# Fitting a helical minibinder to the surface of YdbP

How does a bundle of helices cover greasy side chains while satisfying the charges and backbone groups beside them? This site on the thioredoxin-like protein YdbP, from Bacillus subtilis, poses that problem: its loops display a tryptophan and a methionine among aspartates and lysines. None of the binders here has been made or tested, so all structures and binding effects are predictions.

Target sequence: MKKITTNEQFNELIQSDKEIIVKFYADWCPDCTRMNMFIGDILEEYNQNDWYELNKDELPDLAEKYQVMGIPSLLIFKNGEKTAHLHSANAKTPEEVTEFLSEHIS

Starting minibinder, 89 residues: QSLLVRVAAIFSDLIEKAGENITKEGFKEILDSLEKAARILIELGEPKKKIISLLDHIYEKYVYYVPDDEEMLEFGKKEYEEVRRRLEQ

The two are predicted to dock like this:
């Protein structure tokens, strides 16, 4: 995944006319480590989509704007708008993540 | 791994081990202990913003286990907000 490091970069990327997937994470998060261990096969399955990650402690105003409290969270954007939000409580297994993506990626 | 990572893992595990069996008293004990650990981390130089982010994450885990229980949600929110307020000061 390519890392987003600035608000300007984020605001440009979400304008895409295709769904993009953004993972919100933090360096201290054990659940984020668990997701990294299983996400590889899912990234291969959805390799036609652009995947990004951002550190919510580095970009706290984006986490606030999109109401990301728990991590990791996966958010889908298209045409400048959030179209889907997988809250961290529902992002614990490959099956949960794959189901979410199948429902929200065209 | 840093001390913050280890603290995050400990408190995440405490919530997850309780799971659906989490009680008001159990969650209050978890929050009180987390507040003590948080104050030590802040004294050791961890940014308050990271500590608040960890608290927010632990609260979301609690909410996951009591999603339709209005009484537990109200209790948890009140206790979480009190700890959050104290740590921000």
């Amino acid at each position: 995944m390519k890392k987003i490091t600035t608000n300007e970069q984020f605001n440009e990327l979400i304008q895409s006319d295709k769904e993009i997937i953004v993972k919100f994470y933090a360096d201290w998060c054990p659940d984020c480590t668990r997701m990294n261990m299983f996400i590889g096969d899912i990234l291969e399955e959805y390799n036609q989509n652009d995947w990004y990650e951002l550190n919510k402690d580095e970009l706290p105003d984006l986490a606030e704007k999109y109401q990301v409290m728990g991590i990791p969270s996966l958010l889908i954007f298209k045409n400048g708008e959030k179209t889907a939000h997988l809250h961290s409580a529902n992002a614990k297994t490959p099956e949960e993540v794959t189901e979410f993506l199948s429902e929200h990626i065209s | 791994q840093s001390l913050l990572v280890r603290v995050a893992a400990i408190f995440s595990d405490l919530i997850e081990k309780a799971g659906e069996n989490i009680t008001k008293e159990g969650f209050k004990e978890i929050l009180d202990s987390l507040e003590k650990a948080a104050r030590i981390l802040i004294e050791l130089g961890e940014p308050k913003k990271k500590i608040i982010s960890l608290l927010d994450h632990i609260y979301e885990k609690y909410v996951y286990y009591v999603p339709d229980d209005e009484e537990m949600l109200e209790f948890g929110k009140k206790e979480y907000e009190e700890v959050r307020r104290r740590l921000e000061q």

Initially, binder residues Leu4, Val5 and Ala8 on helix 1 join Leu54 and His57 on helix 3 around the target's Trp28. Binder residues Asp56 and Tyr59 on helix 3, with Tyr80 on helix 4, meet the target's Met69. Each candidate is built on the running best and ranked against it, beginning with this design.

## Helix 3 and the target's loops

The predicted consequence of K61Y, on helix 3, is preserved binding. Lys61 forms a salt bridge with target Asp31 but lies near the like charge of Lys92. Tyrosine instead rests against target His87 and hydrogen-bonds to Ser88 and Lys92. Elsewhere, binder Ser53 gains contact with Trp28, while binder Lys50 and Glu60 lose their links to target Asp57 and Ser88, respectively. The changes seem to cancel, and Lys61 stays.

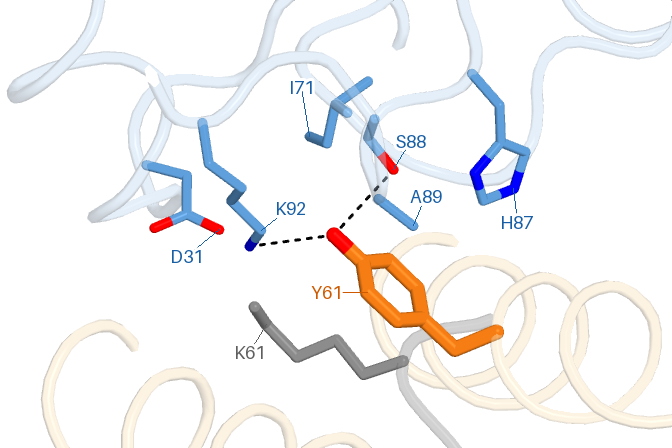
K61Y near target Asp31, His87, Ser88 and Lys92, with the old side chain gray, the new one orange and target residues blue. In every panel, a dashed line is a polar contact in that particular model; the text follows the consensus of the predictions, so the two can differ.

D56F, also on helix 3, is predicted to be unfavorable for binding. Asp56 lies against target Met69, seemingly a natural partner for phenylalanine, yet this candidate has no reliable bound pose. The ring may be too large, or the charge may matter.

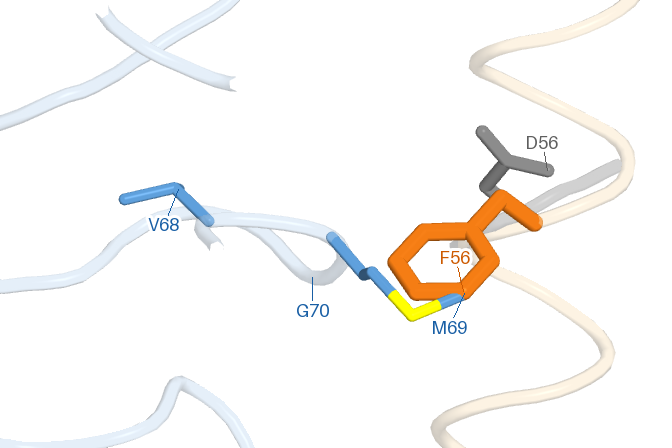
D56F laid onto the earlier design's pose, beside target Val68, Met69 and Gly70.

When E60L is introduced into the running best, predicted binding declines. From helix 3, Glu60 hydrogen-bonds to the target's Gly70 backbone and to Ser88. Leucine puts branched, nonpolar bulk beside these polar groups, a plausible mismatch, although its placement is uncertain.

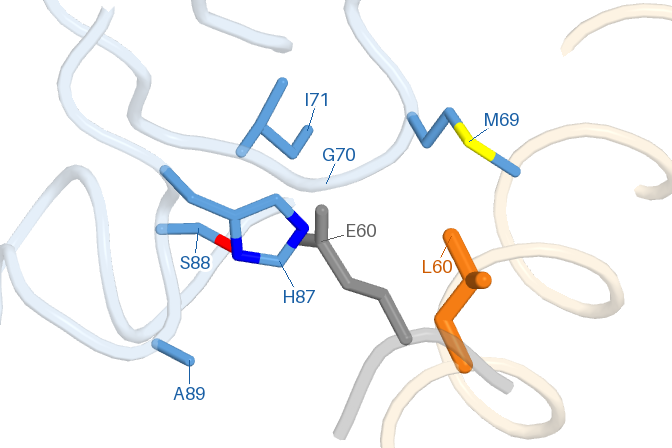
E60L with target Met69, Gly70 and Ser88.

## Around Trp28 and along the neighboring surface

Pairing V5T with A8L on helix 1 results in weaker predicted binding. Both original residues touch target Trp28; threonine adds a hydroxyl there, and leucine adds volume. No dependable complex emerges, and this candidate alone cannot separate their effects.

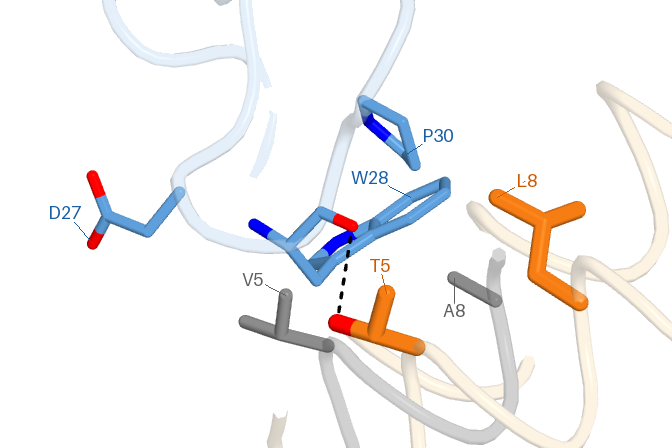
V5T and A8L with target Asp27, Trp28 and Pro30.

L54Y and Y64R together, both on helix 3, are predicted to be strongly unfavorable. Leu54 sits against target Trp28 and Tyr64 against target Ala89. Enlarging one side chain and charging the other could disturb both nonpolar contacts, but the new arrangement is unresolved.

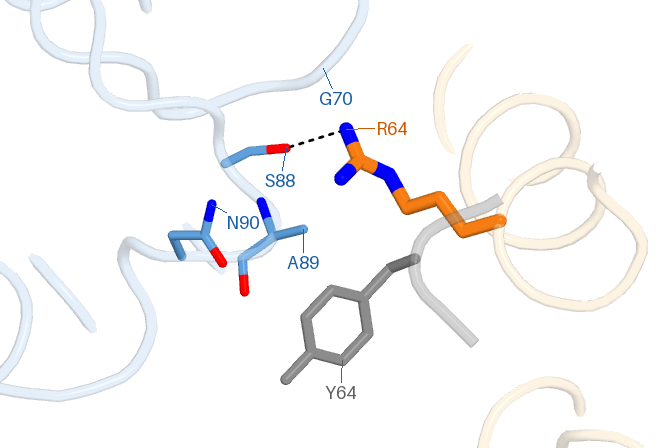
Y64R with target Gly70, Ser88, Ala89 and Asn90.

When L54Y is introduced alone, modelled binding declines, again without a trustworthy pose. A rigid aromatic ring may fit beside target Trp28 less well than leucine. The loss is smaller than for the pair, suggesting that Y64R adds a cost in that combination.

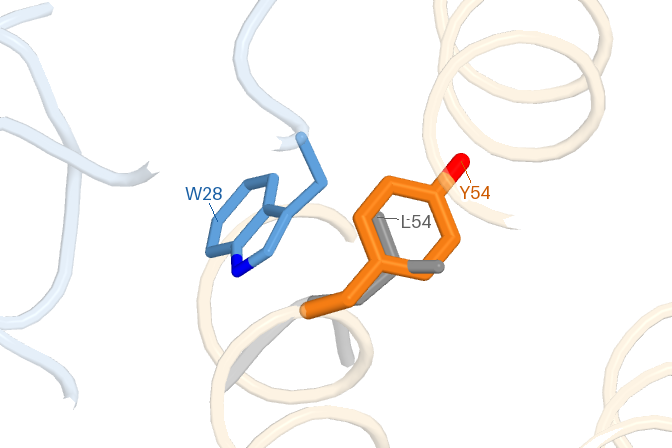
L54Y beside target Trp28.

The computed consequence of E60K is weakened binding. Lysine reverses the charge and cannot accept hydrogen bonds as glutamate can near target Gly70 and Ser88. Like leucine, it may take up room without a compensating interaction, though its contacts cannot be assigned.

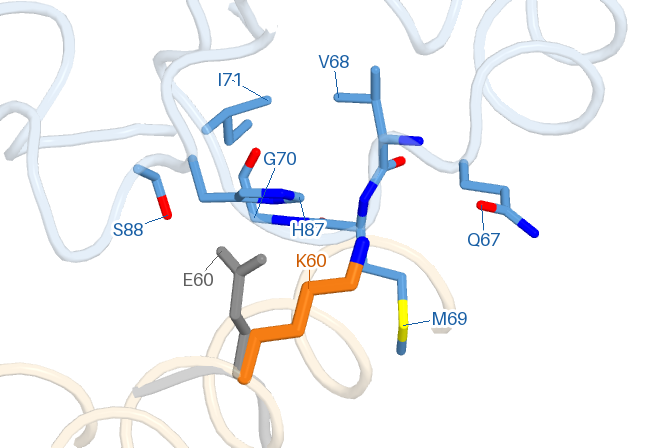
E60K laid onto the earlier design's pose, near target Met69, Gly70 and Ser88.

K50V, on helix 3, is predicted to be neutral for binding. Valine touches target Asp57 just as lysine does, which suggests that the positive charge contributes little from this position. The substitution is not carried forward.

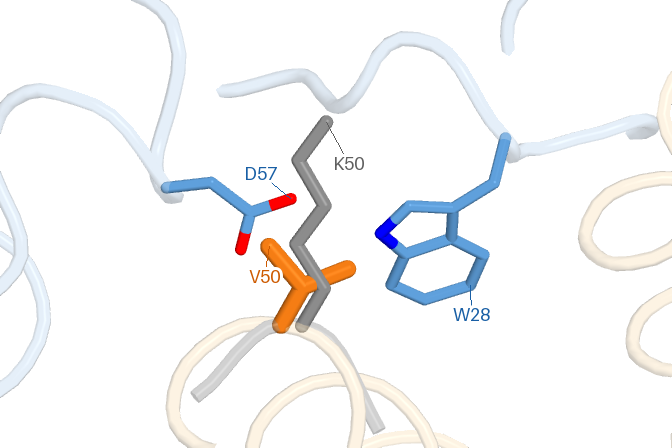
K50V with target Trp28 and Asp57.

With L54W in the running best, predicted binding falls. Leucine's contact with target Trp28 gives way to an uncertain pose. Tyrosine and tryptophan both lose ground here, so the space probably suits a moderate aliphatic side chain better than a large ring.

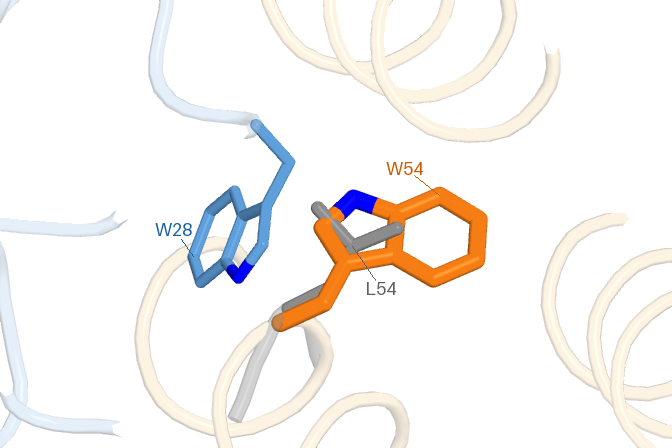
L54W beside target Trp28.

The expected consequence of S53K, on helix 3, is greatly weakened binding. Ser53 hydrogen-bonds to target Lys56 and Asp57, whereas the lysine candidate cannot be placed with confidence. Although Asp57 might attract it, a long cation could overshoot the serine's position and repel Lys56.

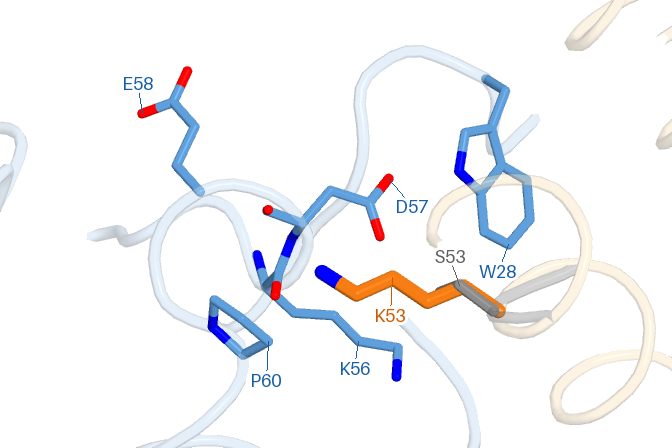
S53K laid onto the earlier design's pose, near target Trp28, Lys56 and Asp57.

## Helix 1 and the Pro30 patch

A9S is neutral for predicted binding. Alanine and serine each only graze target Pro30, so the added hydroxyl apparently has little to gain or disrupt. Ala9 is retained.

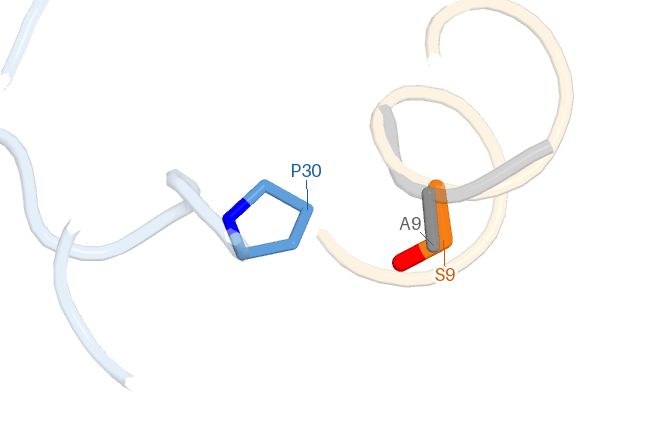
A9S beside target Pro30.

When A8L is introduced by itself, computed binding declines. Ala8 fits its methyl group against target Trp28, and leucine leaves the pose ill-defined, perhaps by holding the helix away. This substitution could account for the earlier paired loss, leaving the effect of V5T unknown.

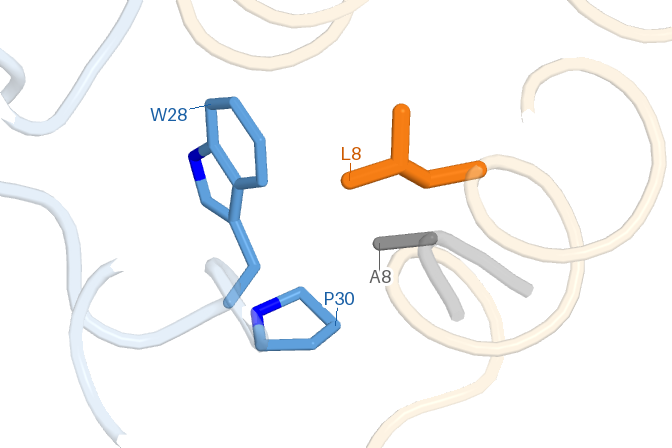
A8L with target Trp28 and Pro30.

S12T has the predicted consequence of preserving binding. Ser12 has no persistent target contact; threonine brushes target Pro30 and Asp31, while binder Glu60 gains a hydrogen bond to target His87. These additions appear too slight to matter, and the starting design remains the running best.

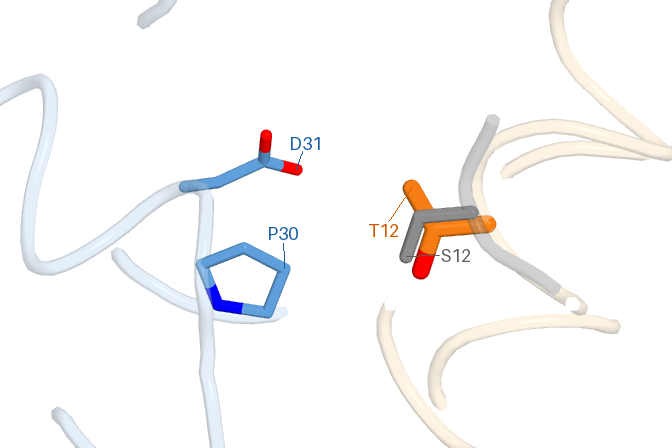
S12T with target Pro30 and Asp31.

S12V is predicted to be favorable for binding. Where serine makes no lasting contact, valine settles against target Pro30. Binder His57 also gains packing with target Cys29 and a hydrogen bond to Asp31. Valine resembles threonine with a methyl replacing the hydroxyl, so a nonpolar match to the proline ring is the likely advantage. This candidate becomes the running best.

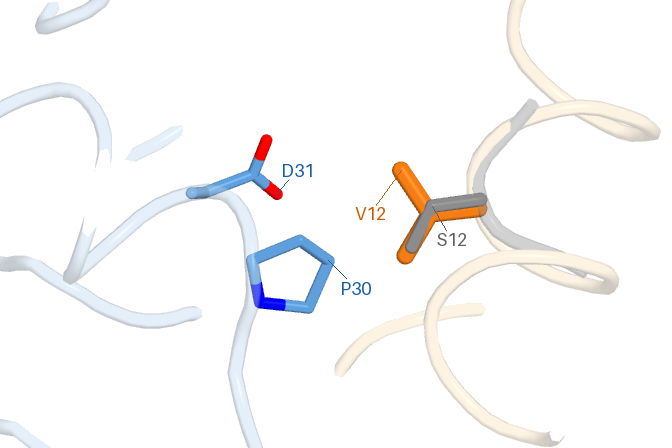
S12V with target Pro30 and Asp31.

## The Met69 and Trp28 patches and their borders

When D56N enters the running best, predicted binding declines sharply. Asp56 contacts target Met69, but the similarly sized asparagine yields no credible pose. Both replacements tried here remove the negative charge, hinting that it matters; the methionine contact does not explain why.

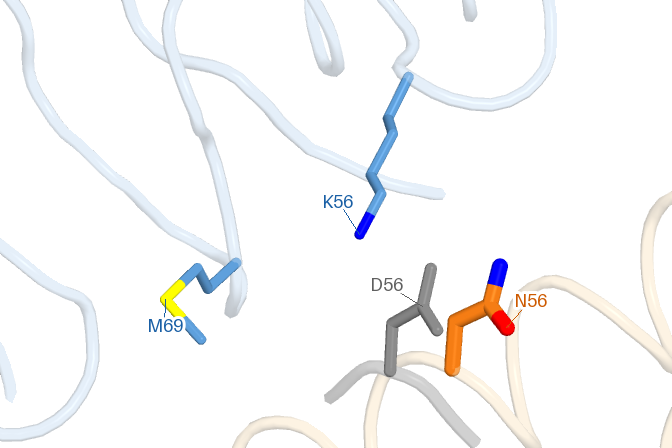
D56N with target Lys56 and Met69.

The modelled consequence of V5A, on helix 1, is strengthened binding. Both side chains touch target Trp28, so the contacts alone do not explain the gain. Alanine favors helices more than valine does and may also fit the ring more comfortably. V5A joins S12V in the running best.

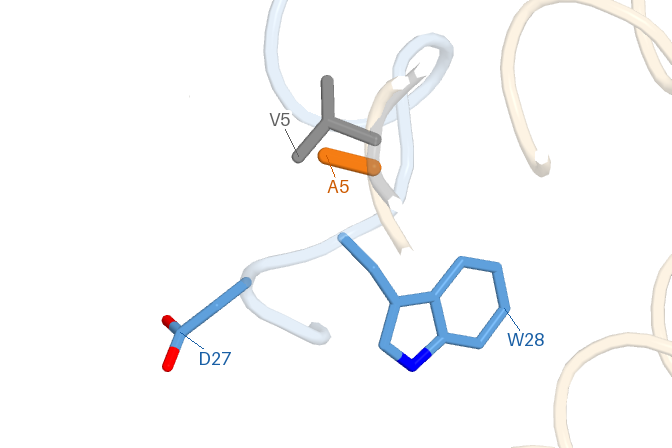
V5A with target Asp27 and Trp28.

K49R, on helix 3, is favorable for predicted binding. Lys49 has no consistent partner on the target, whereas arginine lies against target Asp57 and Pro60. Its broad, charged guanidinium group may offer more packing surface beside the acid, although no salt bridge is seen. The substitution is kept.

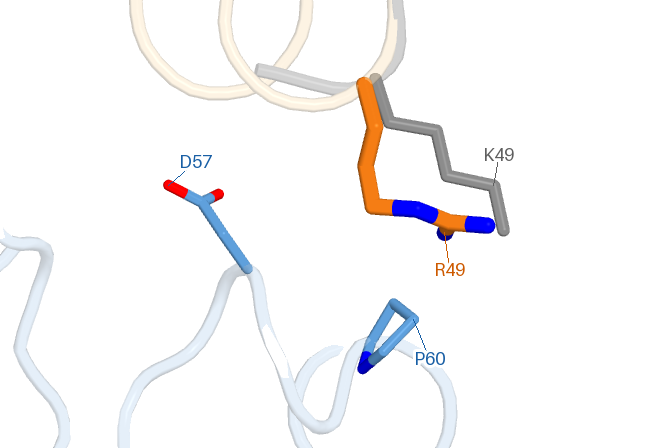
K49R with target Asp57 and Pro60.

When E60A and Y64G are introduced together on helix 3, predicted binding improves. In the running best, Glu60 touches target Met69 and Gly70 and hydrogen-bonds to the Gly70 backbone and Ser88; alanine keeps only the Met69 contact. Tyr64 covers target His87, Ala89 and Asn90, while glycine merely skims Ala89.

Lost contacts do not explain an improvement. Smaller residues might relieve crowding or avoid the cost of stripping water from glutamate, whereas leucine and lysine at position 60 remain bulky. Neither substitution is tried alone, so the credit goes to the pair, and both are kept.

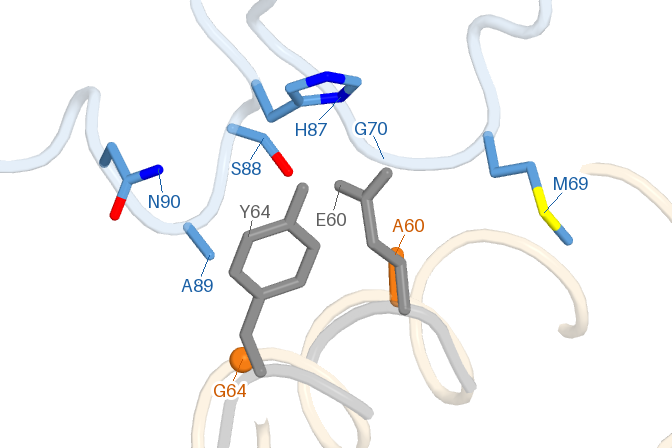
E60A and Y64G with target Met69, Gly70, His87, Ser88, Ala89 and Asn90.

## The interface as a whole

The best candidate overall carries V5A, S12V, K49R, E60A and Y64G. It ranks far above the start, and its interface is predicted with confidence.

Final sequence: QSLLARVAAIFVDLIEKAGENITKEGFKEILDSLEKAARILIELGEPKRKIISLLDHIYAKYVGYVPDDEEMLEFGKKEYEEVRRRLEQ

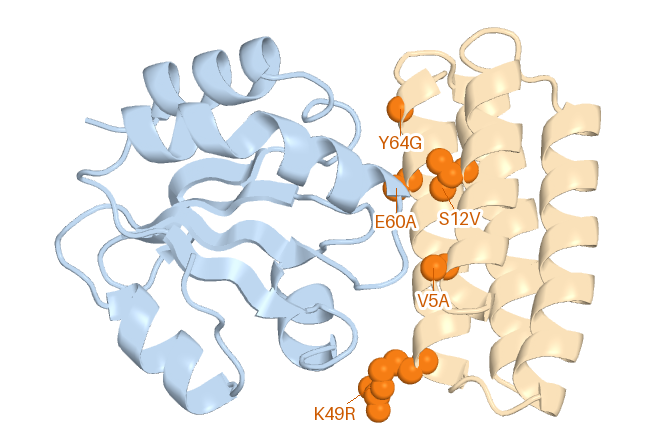
The final complex, with the target pale blue, the binder pale orange and side chains that differ from the start as orange spheres.

The predictions favor a close, nonpolar fit around target Trp28, supplied by binder Leu4 and Leu54 with small alanines at positions 5 and 8, and a nonpolar Val12 against target Pro30. Binder His57, never varied, touches Trp28 and hydrogen-bonds to target Asp31 and the Ile71 backbone. Binder Asp56, Tyr59, Ala60 and Tyr80 surround target Met69.

At the polar margins, the preferred binder has Arg49 and a short, hydrogen-bonding Ser53 facing target Asp57. Binder Lys61 pairs with target Asp31, although positions 9, 50 and 61 each tolerate the replacement tried. Small residues at positions 60 and 64 are favored as a pair.

The predictions argue against large aromatics at binder position 54, leucine at 8, lysine at 53, leucine or lysine at 60, and giving up the aspartate at 56.